# Design review: an antibody Fv against a bacterial DUF1905 protein

The starting design was an antibody Fv modelled against a bacterial DUF1905 domain-containing protein. All structures and binding effects here were computed estimates, which experiments would need to confirm. Residues are numbered sequentially along each chain.

Target: MTSQKIKFQAKLLKNPDMDASYIEIPFDVEALFGKKRVLVDVLIDGFSYHGQLVRMKTECHILGVRREIRKSINKTYGDTVNIELKERIK

Starting design: VH: DVQLVESGGGLVQPGGSLRLSCTVSGITSDIYRDTWVRQAPGKGLEYIGYIYSKGGTRYADSVKGRFTISKDTSKNTVYLQMNSLRAEDTAVYYCAREDFSDPGRFLWGQGTLVTVSS VL: DIQMTQSPSTLSASVGDRVTITCQSSQNIYRISRLSWYQQKPGKAPKLLIYWTSNLQSGVPSRFSGSGSGTEFTLTISSLQPDDFATYYCAGGGGRRRLTFGQGTKLEIK

Modelled complex:
Amino acid sequence: MTSQKIKFQAKLLKNPDMDASYIEIPFDVEALFGKKRVLVDVLIDGFSYHGQLVRMKTECHILGVRREIRKSINKTYGDTVNIELKERIK
Amino acid sequence: DVQLVESGGGLVQPGGSLRLSCTVSGITSDIYRDTWVRQAPGKGLEYIGYIYSKGGTRYADSVKGRFTISKDTSKNTVYLQMNSLRAEDTAVYYCAREDFSDPGRFLWGQGTLVTVSS
Amino acid sequence: DIQMTQSPSTLSASVGDRVTITCQSSQNIYRISRLSWYQQKPGKAPKLLIYWTSNLQSGVPSRFSGSGSGTEFTLTISSLQPDDFATYYCAGGGGRRRLTFGQGTKLEIK
């Protein structure tokens, strides 16, 4: 759907069930991408990884930020991060 | 610097049509959402619908099927096409931009008045 | 849909008072994390005061503050000034959710 990078800021949130964090996606992923699940290339504060935009039993899509990633960017829950997303086409 | 200016409001008869414009000036990110919000005289703020910079739209149930949001990126302009207007559509119409480089921060225009009356 | 309920609907206060306005959402909104507060004066567009629950918009006096989480959020004015008599709205939204407004709180001079 889009080949452009999507840039925004988000707060790191704590997953209540595990030592992991996530961010909430501040736009309607299904409206923008036409898909319920979207594979993405991610830059988070300059750290690159592969992720997936998913909607659980929540109002927003989310993007997981594993513990290792959070530590690599030296951030903790509640901190603001700079996100760049690009849809990954198989 | 980012500034939004609505235009196109006026007096229109019930059943009529009107197109509002929202022209945006200044530098914004390449992903944002423009929302139309209205306020009837003496009433609170009511969401109407939005359009993403990349084209996705959503509408409130009260206007679905009658109102259409579109954009012209080359003119930095968002449109609200209003058809089958009713007296209850009388309101000041605002556009508001949420720039996703700074989510949750909406910039508002000054509004344009639409009066639907015989 | 998320409903936003403000209280009180009207608040009378004097210059110098500390005032608090409450906004309650029908569902937990911390996952959408986009609660904002607006000030509106008659004949004017809404003016953003607070975004992300507690972030002060540029140019807004520091006497305004926001707090809250989950389903309850507050706007506080620490020492009311004459310029602060207005109507205040909370707004929620983000992700798949449309922008949703509370019904407003009119802050009047006592």
């Amino acid at each position: 759907m889009t080949s452009q990078k999507i840039k925004f800021q988000a707060k790191l949130l704590k997953n209540p069930d595990m030592d992991a964090s996530y961010i909430e996606i501040p736009f309607d992923v299904e409206a923008l991408f036409g898909k319920k699940r979207v594979l993405v290339d991610v830059l988070i504060d300059g750290f690159s990884y592969h992720g997936q935009l998913v909607r659980m039993k929540t109002e927003c899509h989310i993007l997981g930020v594993r513990r290792e990633i959070r530590k690599s960017i030296n951030k903790t829950y509640g901190d603001t991060v700079n996100i760049e997303l690009k849809e990954r086409i198989k | 610097d980012v500034q939004l200016v609505e235009s196109g409001g006026g007096l229109v008869q019930p059943g009529g049509s009107l197109r509002l414009s929202c022209t945006v000036s200044g530098i914004t990110s390449d992903i944002y959402r423009d929302t139309w919000v209205r306020q009837a005289p003496g009433k609170g703020l009511e969401y109407i619908g939005y359009i993403y910079s990349k084209g996705g739209t959503r509408y409130a149930d009260s206007v679905k099927g009658r109102f259409t949001i579109s954009k012209d990126t080359s003119k930095n302009t968002v449109y609200l096409q209003m058809n089958s207007l009713r007296a209850e559509d009388t309101a000041v119409y605002y556009c508001a931009r949420e720039d996703f480089s700074d989510p949750g921060r909406f910039l508002w225009g000054q509004g344009t008045l639409v009066t639907v009356s015989s | 849909d998320i409903q936003m309920t403000q209280s009180p609907s009207t608040l009378s206060a004097s210059v110098g008072d500390r005032v608090t306005i409450t906004c309650q959402s029908s569902q937990n909104i911390y996952r959408i994390s986009r609660l904002s507060w607006y000030q509106q004066k008659p004949g004017k567009a809404p003016k953003l005061l607070i975004y992300w629950t507690s972030n002060l918009q540029s140019g807004v006096p520091s006497r305004f503050s926001g707090s809250g989480s989950g389903t309850e959020f507050t706007l506080t004015i620490s020492s009311l000034q004459p310029d602060d008599f207005a109507t205040y709205y909370c707004a929620g939204g983000g992700g798949r959710r449309r922008l949703t407004f509370g019904q407003g709180t009119k802050l009047e001079i006592k």

Heavy-chain Ile31, Phe100 and Pro103 lay against target Ile6, Phe27 and Phe8, respectively, and heavy-chain Lys54 against Leu32 in the target's helix. Target Asp28 formed a salt bridge with heavy-chain Arg58 and backbone hydrogen bonds with heavy-chain Tyr52 and light-chain Gly95. Light-chain Arg31, Arg96 and Arg97 met target Glu24, Arg55 and Glu59, respectively.

Each variant was built on and compared with the reference, the best design up to that point, initially this one.

## Heavy-chain Ile31→Val and Ser101→Ala

Against the reference, these swaps were at a predicted binding disadvantage. Ile31 had touched target Ile6, while Ser101 grazed Lys7. The variant could not be placed reliably, leaving the cause unclear.

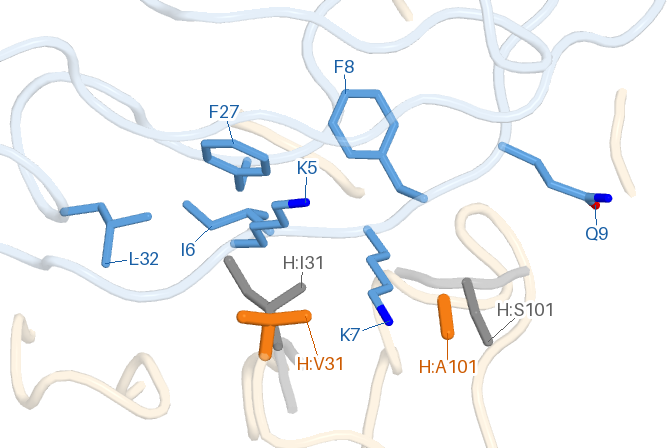
Heavy-chain Ile31→Val and Ser101→Ala overlaid on the earlier pose near target Ile6 and Lys7, with old side chains gray, new ones orange and target residues blue. These views use one predicted model apiece and draw its polar contacts as dashes; some don't hold up in repeat predictions, and the text doesn't count them.

## Heavy-chain Tyr50→Lys and light-chain Ser33→Lys

With both lysines included, the binder was predicted to underperform the reference badly. Tyr50 had brushed target Asp28, and Ser33 had no stable partner. Despite the nearby acid, the added positive charges yielded no trustworthy pose.

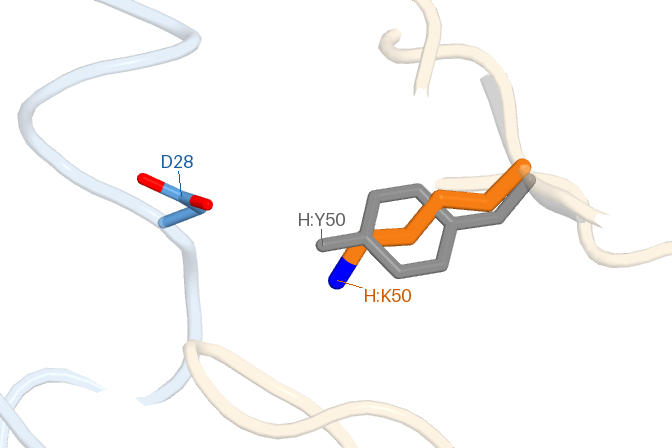
Heavy-chain Tyr50→Lys overlaid on the earlier pose beside target Asp28.

## Heavy-chain Ser53→Asn

If tested, this variant was expected to come out far ahead, and it became the reference. Neither serine nor asparagine steadily touched the target, but the pose shifted. Heavy-chain Asp30 gained a hydrogen bond to the target's Lys7 backbone, and heavy-chain Tyr50 one to Asp28, while heavy-chain Lys54 left Leu32. The benefit was probably indirect, perhaps through the shape of CDR-H2.

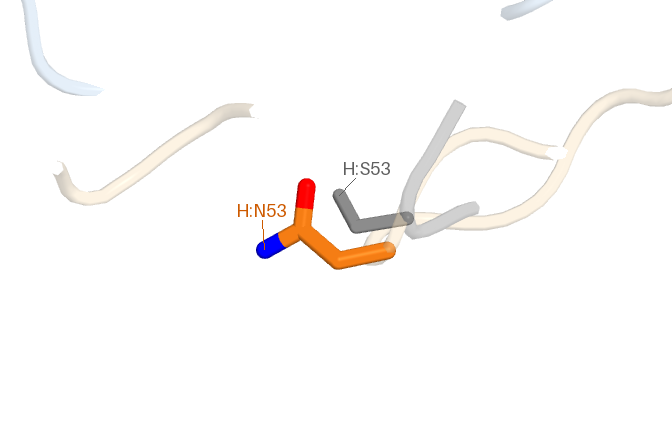
Heavy-chain Ser53→Asn, with no target residue close enough to draw.

## Heavy-chain Phe100→Tyr and light-chain Gly95→Ser

Predicted binding with this pair worsened sharply. Tyr100 kept target Phe27 but lost Pro26. Gly95 had skimmed target Pro26, Phe27 and Asp28, whereas serine grazed Arg55 and Glu59 in a shifted pose. Either added hydroxyl could have disturbed the fit around this nonpolar patch.

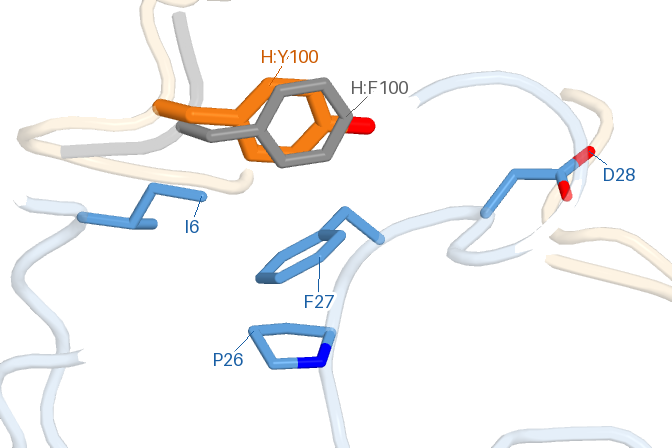
Heavy-chain Phe100→Tyr near target Pro26 and Phe27, with the old binder overlaid on the new pose.

## Light-chain Arg31→Thr

In predicted binding, this swap left a large advantage to the reference. Arginine had formed a salt bridge with target Glu24, which the short, neutral threonine could not replace. Heavy-chain Asp30 and Lys54 also lost hydrogen bonds to the target backbone, suggesting that the bridge steadied the wider interface.

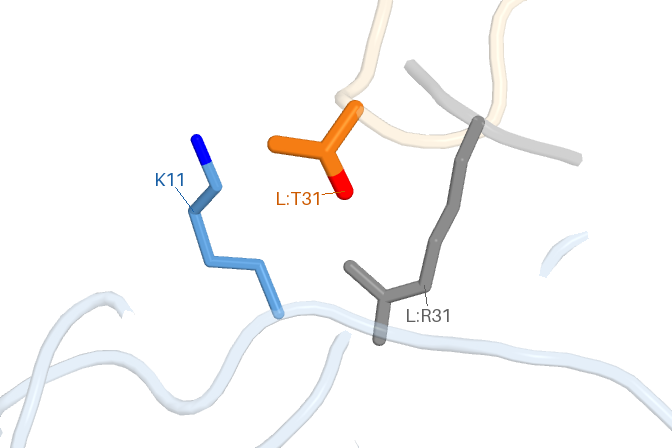
Light-chain Arg31→Thr near target Lys11, with the old binder overlaid on the new pose.

## Heavy-chain Lys54→Trp and light-chain Ile32→Trp

Carrying both tryptophans, the binder was expected to fall far short of the reference. Lys54 had lain along target Gln4 and Ile6 and bonded to Thr2 and the Lys5 backbone; Ile32 had touched target Glu24 and Cys60. No dependable pose emerged, possibly because one or both rings were too bulky.

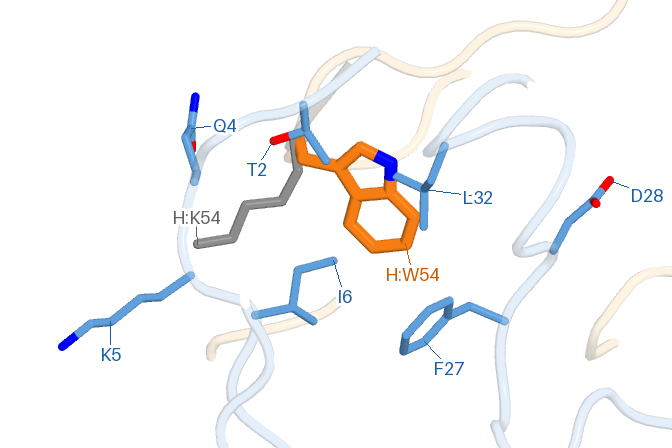
Heavy-chain Lys54→Trp overlaid on the earlier pose near target Gln4, Lys5 and Ile6.

## Light-chain Tyr30→Ser and Gly95→Pro

In a test, this pair was predicted to finish far behind the reference. Tyr30 had hydrogen-bonded to target Glu24 and rested against Glu59 and Cys60, and serine kept none of this. Pro95 settled against target Pro26, Phe27 and Cys60 and bonded to the Asp28 backbone. This variant could not separate the two effects.

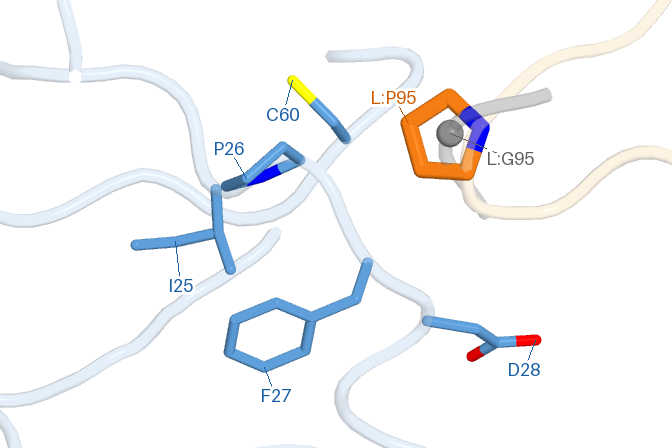
Light-chain Gly95→Pro beside target Pro26, Phe27, Asp28 and Cys60.

## Heavy-chain Gly55→Ser and light-chain Gly95→Leu

Modelled binding with these swaps worsened greatly. Ser55 only brushed the target helix, much as glycine had. Leu95 met target Glu59 instead of the Pro26–Asp28 loop, and the shifted pose separated heavy-chain Asp30 from target Lys7. Either glycine may have provided necessary room or flexibility.

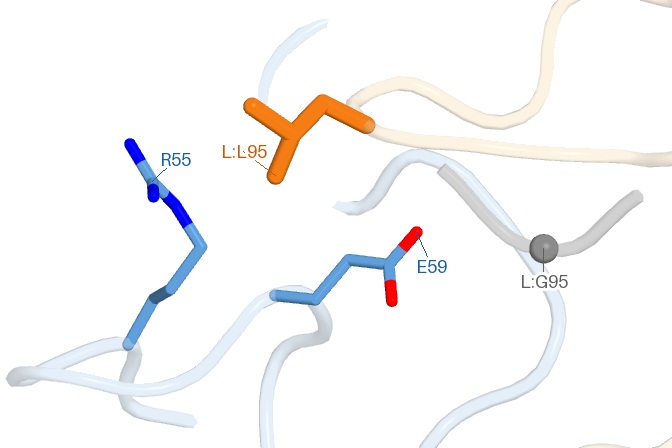
Light-chain Gly95→Leu near target Arg55 and Glu59, with the old binder overlaid on the new pose.

## Heavy-chain Lys54→Gln

The predicted advantage went to the reference over this swap, by a wide margin. Glutamine hydrogen-bonded to target Gln4 and touched Leu32, but gave up Thr2, Ile6 and the Lys5 backbone. Lysine's longer carbon chain and terminal amine apparently suited this stretch better.

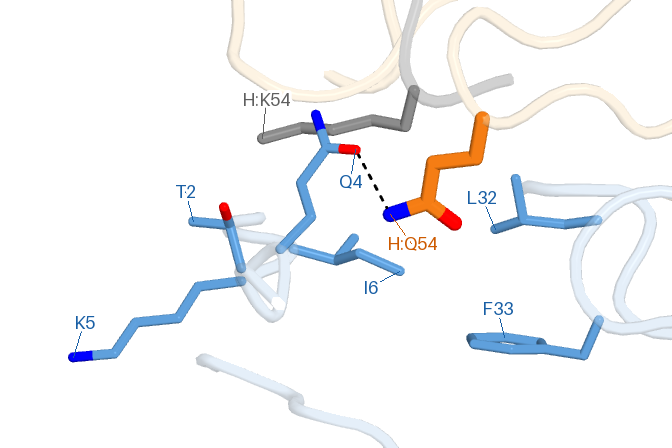
Heavy-chain Lys54→Gln near target Gln4, Lys5, Ile6 and Leu32.

## Heavy-chain Gly56→Ala and light-chain Ile32→Thr

With both swaps included, the binder was predicted to outbind the reference, and it took over that role. Alanine's methyl group rested on target Ala31 and Leu32, which glycine had only grazed. Thr32 kept target Cys60 but released Glu24. Heavy-chain Lys54 regained Leu32, while heavy-chain Tyr50 and Arg58 lost their polar links to Asp28. A closer fit to the helix was a plausible explanation, though neither swap was tried alone.

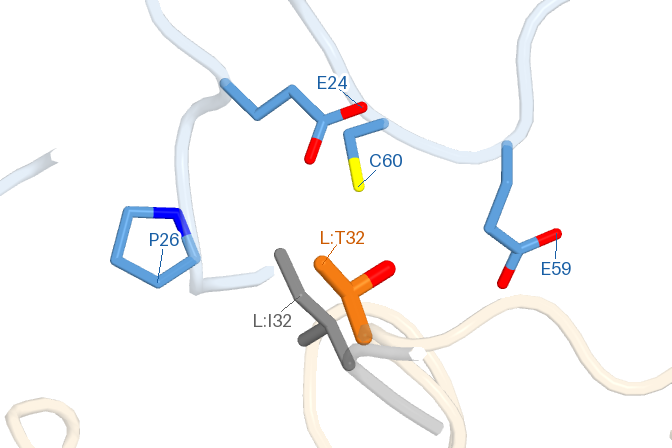
Light-chain Ile32→Thr near target Glu24 and Cys60.

## Heavy-chain Lys54→Arg

If tested, this swap was expected to trail the new reference by far. Arginine kept the hydrogen bond to the target's Lys5 backbone and the Leu32 contact, but lost Gln4 and Ile6. Positive charge alone seemed insufficient, since both arginine and glutamine missed lysine's fit against Ile6.

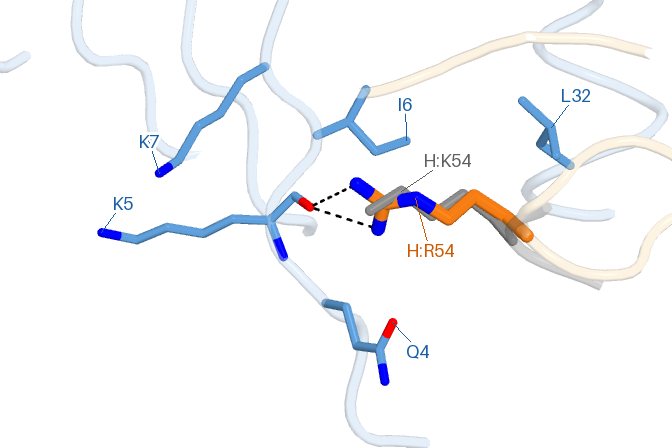
Heavy-chain Lys54→Arg near target Gln4, Lys5, Ile6 and Leu32.

## Light-chain Arg31→Thr on the updated reference

Predicted binding with this swap worsened steeply. The salt bridge to target Glu24 vanished again, and the pose moved, pulling heavy-chain Lys54 off target Ile6 and light-chain Thr32 off Cys60. The bridge thus appeared important in both backgrounds.

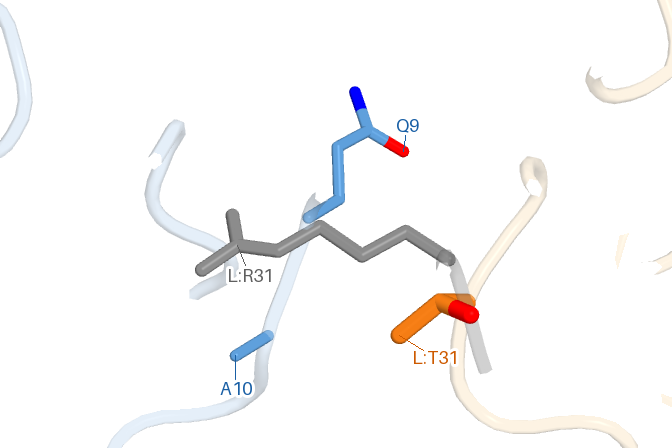
Light-chain Arg31→Thr near target Gln9 and Ala10, with the old binder overlaid on the new pose.

## Light-chain Arg31→Thr and Gly95→Pro

Set against this pair, the reference held a large predicted advantage. Thr31 merely grazed target Glu24, while Pro95 pressed against Pro26, Phe27 and Cys60. The pose shifted, and heavy-chain Asp30 lost target Lys7. Proline's extra contact did not rescue a design lacking the salt bridge.

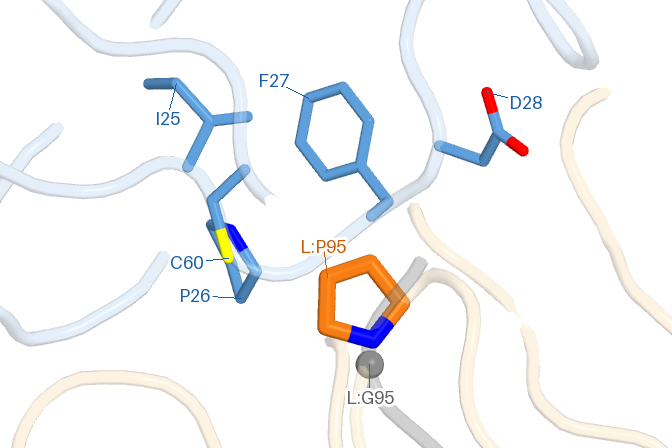
Light-chain Gly95→Pro near target Pro26, Phe27 and Cys60.

## Heavy-chain Arg58→Tyr

With this swap, the binder was predicted to track the reference closely, and it was not carried forward. Arg58 had touched target Ala31, whereas tyrosine found no stable partner. Having already lost its bridge to target Asp28, the arginine probably contributed little.

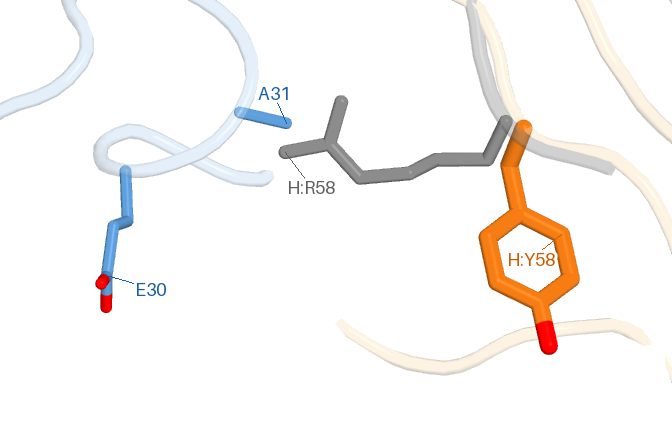
Heavy-chain Arg58→Tyr near target Glu30 and Ala31.

## Heavy-chain Ile31→Val and light-chain Leu99→Gly

Put to a test, this pair was expected to land far behind the reference. The shorter valine kept target Ile6 but lost Phe27. Neither residue at light-chain 99 steadily touched the target, though glycine might have loosened CDR-L3. In the shifted pose, heavy-chain Tyr52 also left Phe27, and heavy-chain Asp30 left Lys7. Either swap could have been responsible.

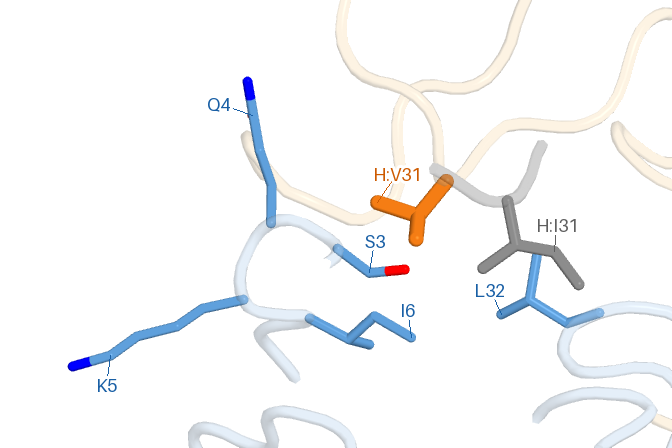
Heavy-chain Ile31→Val near target Ile6 and Leu32, with the old binder overlaid on the new pose.

## Light-chain Gly95→Pro

Computed binding with this swap alone worsened markedly. Proline again made fuller contact than glycine with target Pro26, Phe27 and Cys60, and bonded to the Asp28 backbone. However, neighbouring light-chain Arg96 lost its salt bridge to target Glu59, and heavy-chain Lys54 lost Ile6. Together with the paired serine and leucine swaps, this suggested that the loop needed glycine's small size or backbone freedom.

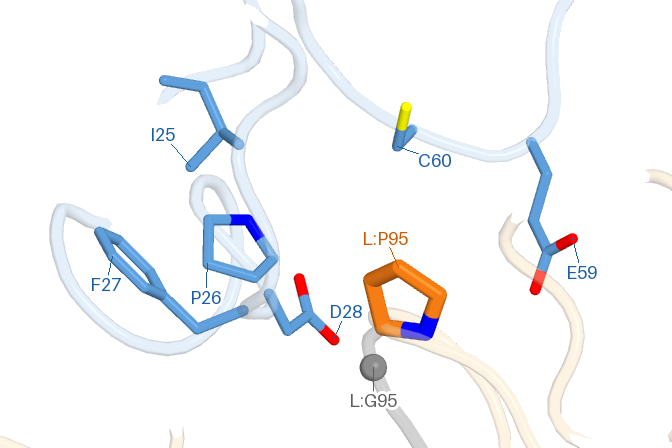
Light-chain Gly95→Pro beside target Pro26, Phe27, Asp28, Glu59 and Cys60.

## Heavy-chain Ala56→Trp

Compared with the reference, this swap was at a predicted disadvantage. Tryptophan kept target Ala31 and Leu32 and added a hydrogen bond to the Ala31 backbone. Yet heavy-chain Lys54 lost target Lys5 and Ile6, and heavy-chain Tyr52 lost contact with Asp28. The large ring seemed to fit at its neighbours' expense.

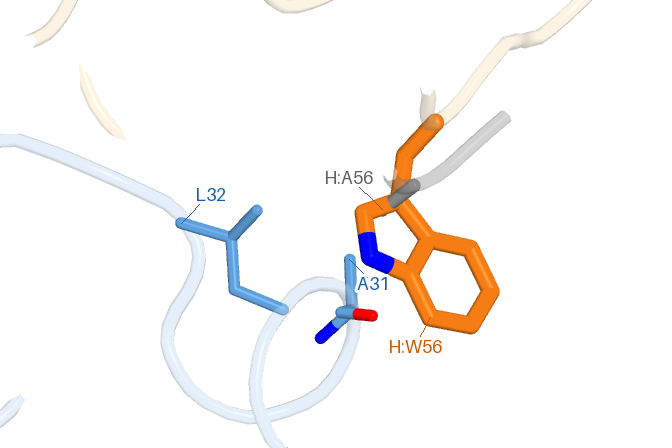
Heavy-chain Ala56→Trp against target Ala31 and Leu32.

## Light-chain Tyr30→Ser

With this swap alone, the binder was predicted to underperform the reference. Serine kept a hydroxyl but apparently lacked the reach to bond to target Glu24, and had no ring to cover Glu59 and Cys60. Heavy-chain Lys54 also slipped off target Gln4 and Ile6.

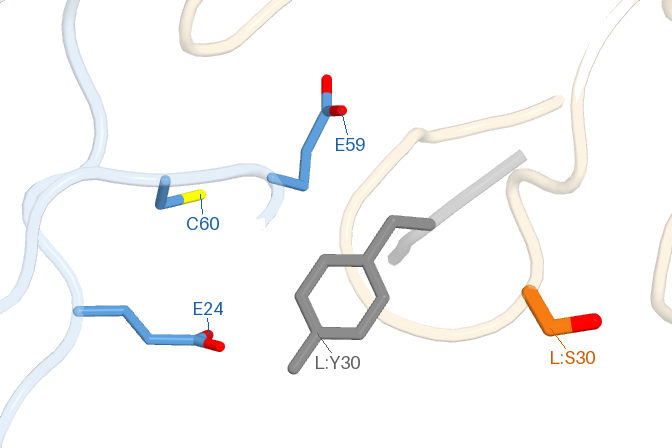
Light-chain Tyr30→Ser near target Glu24, Glu59 and Cys60.

## The final design and what the target wants

The best design overall carried heavy-chain Ser53→Asn and Gly56→Ala with light-chain Ile32→Thr. It was predicted to bind far better than the start, with a confidently modelled interface.

Final design: VH: DVQLVESGGGLVQPGGSLRLSCTVSGITSDIYRDTWVRQAPGKGLEYIGYIYNKGATRYADSVKGRFTISKDTSKNTVYLQMNSLRAEDTAVYYCAREDFSDPGRFLWGQGTLVTVSS VL: DIQMTQSPSTLSASVGDRVTITCQSSQNIYRTSRLSWYQQKPGKAPKLLIYWTSNLQSGVPSRFSGSGSGTEFTLTISSLQPDDFATYYCAGGGGRRRLTFGQGTKLEIK

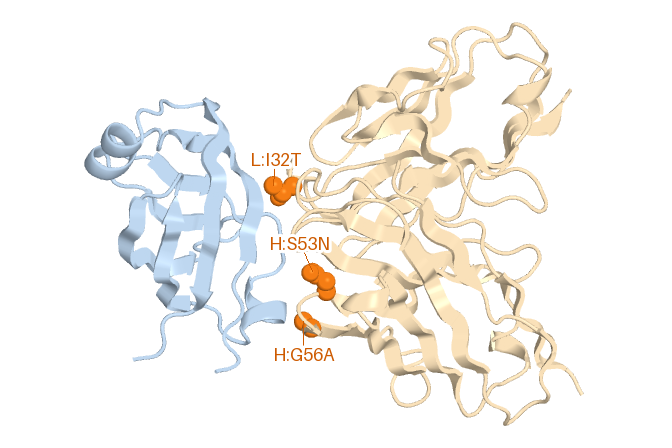
The final complex, with the target pale blue, the binder pale orange and side chains that differ from the start as orange spheres.

On the heavy chain, the predictions favored a slender lysine at 54, lying along target Gln4, Ile6 and Leu32 and bonding to the Lys5 backbone. They also favored Asn53, whose arrival brought Asp30 onto the target's Lys7 backbone. Ile31, Tyr52 and Phe100 supplied hydrophobic and aromatic cover for target Phe27, although none was changed in isolation. Facing target Ala31 and Leu32, position 56 did better with a small alanine than with tryptophan, while position 58 tolerated tyrosine.

On the light chain, the predictions favored long side chains that could reach the target's acids: Arg31 for a salt bridge to Glu24, and Tyr30 to bond to Glu24 while covering Glu59 and Cys60. Light-chain Arg96 and Arg97 both bridged to target Glu59, and light-chain Thr32 touched Cys60. Light-chain 95 was best left as glycine.

The swaps to avoid, by these predictions, were those that shortened light-chain 30 or 31, replaced heavy-chain Lys54, or filled light-chain 95. New local contacts repeatedly came with a worse predicted result when the hold on the target's Lys5–Lys7 stretch was weakened.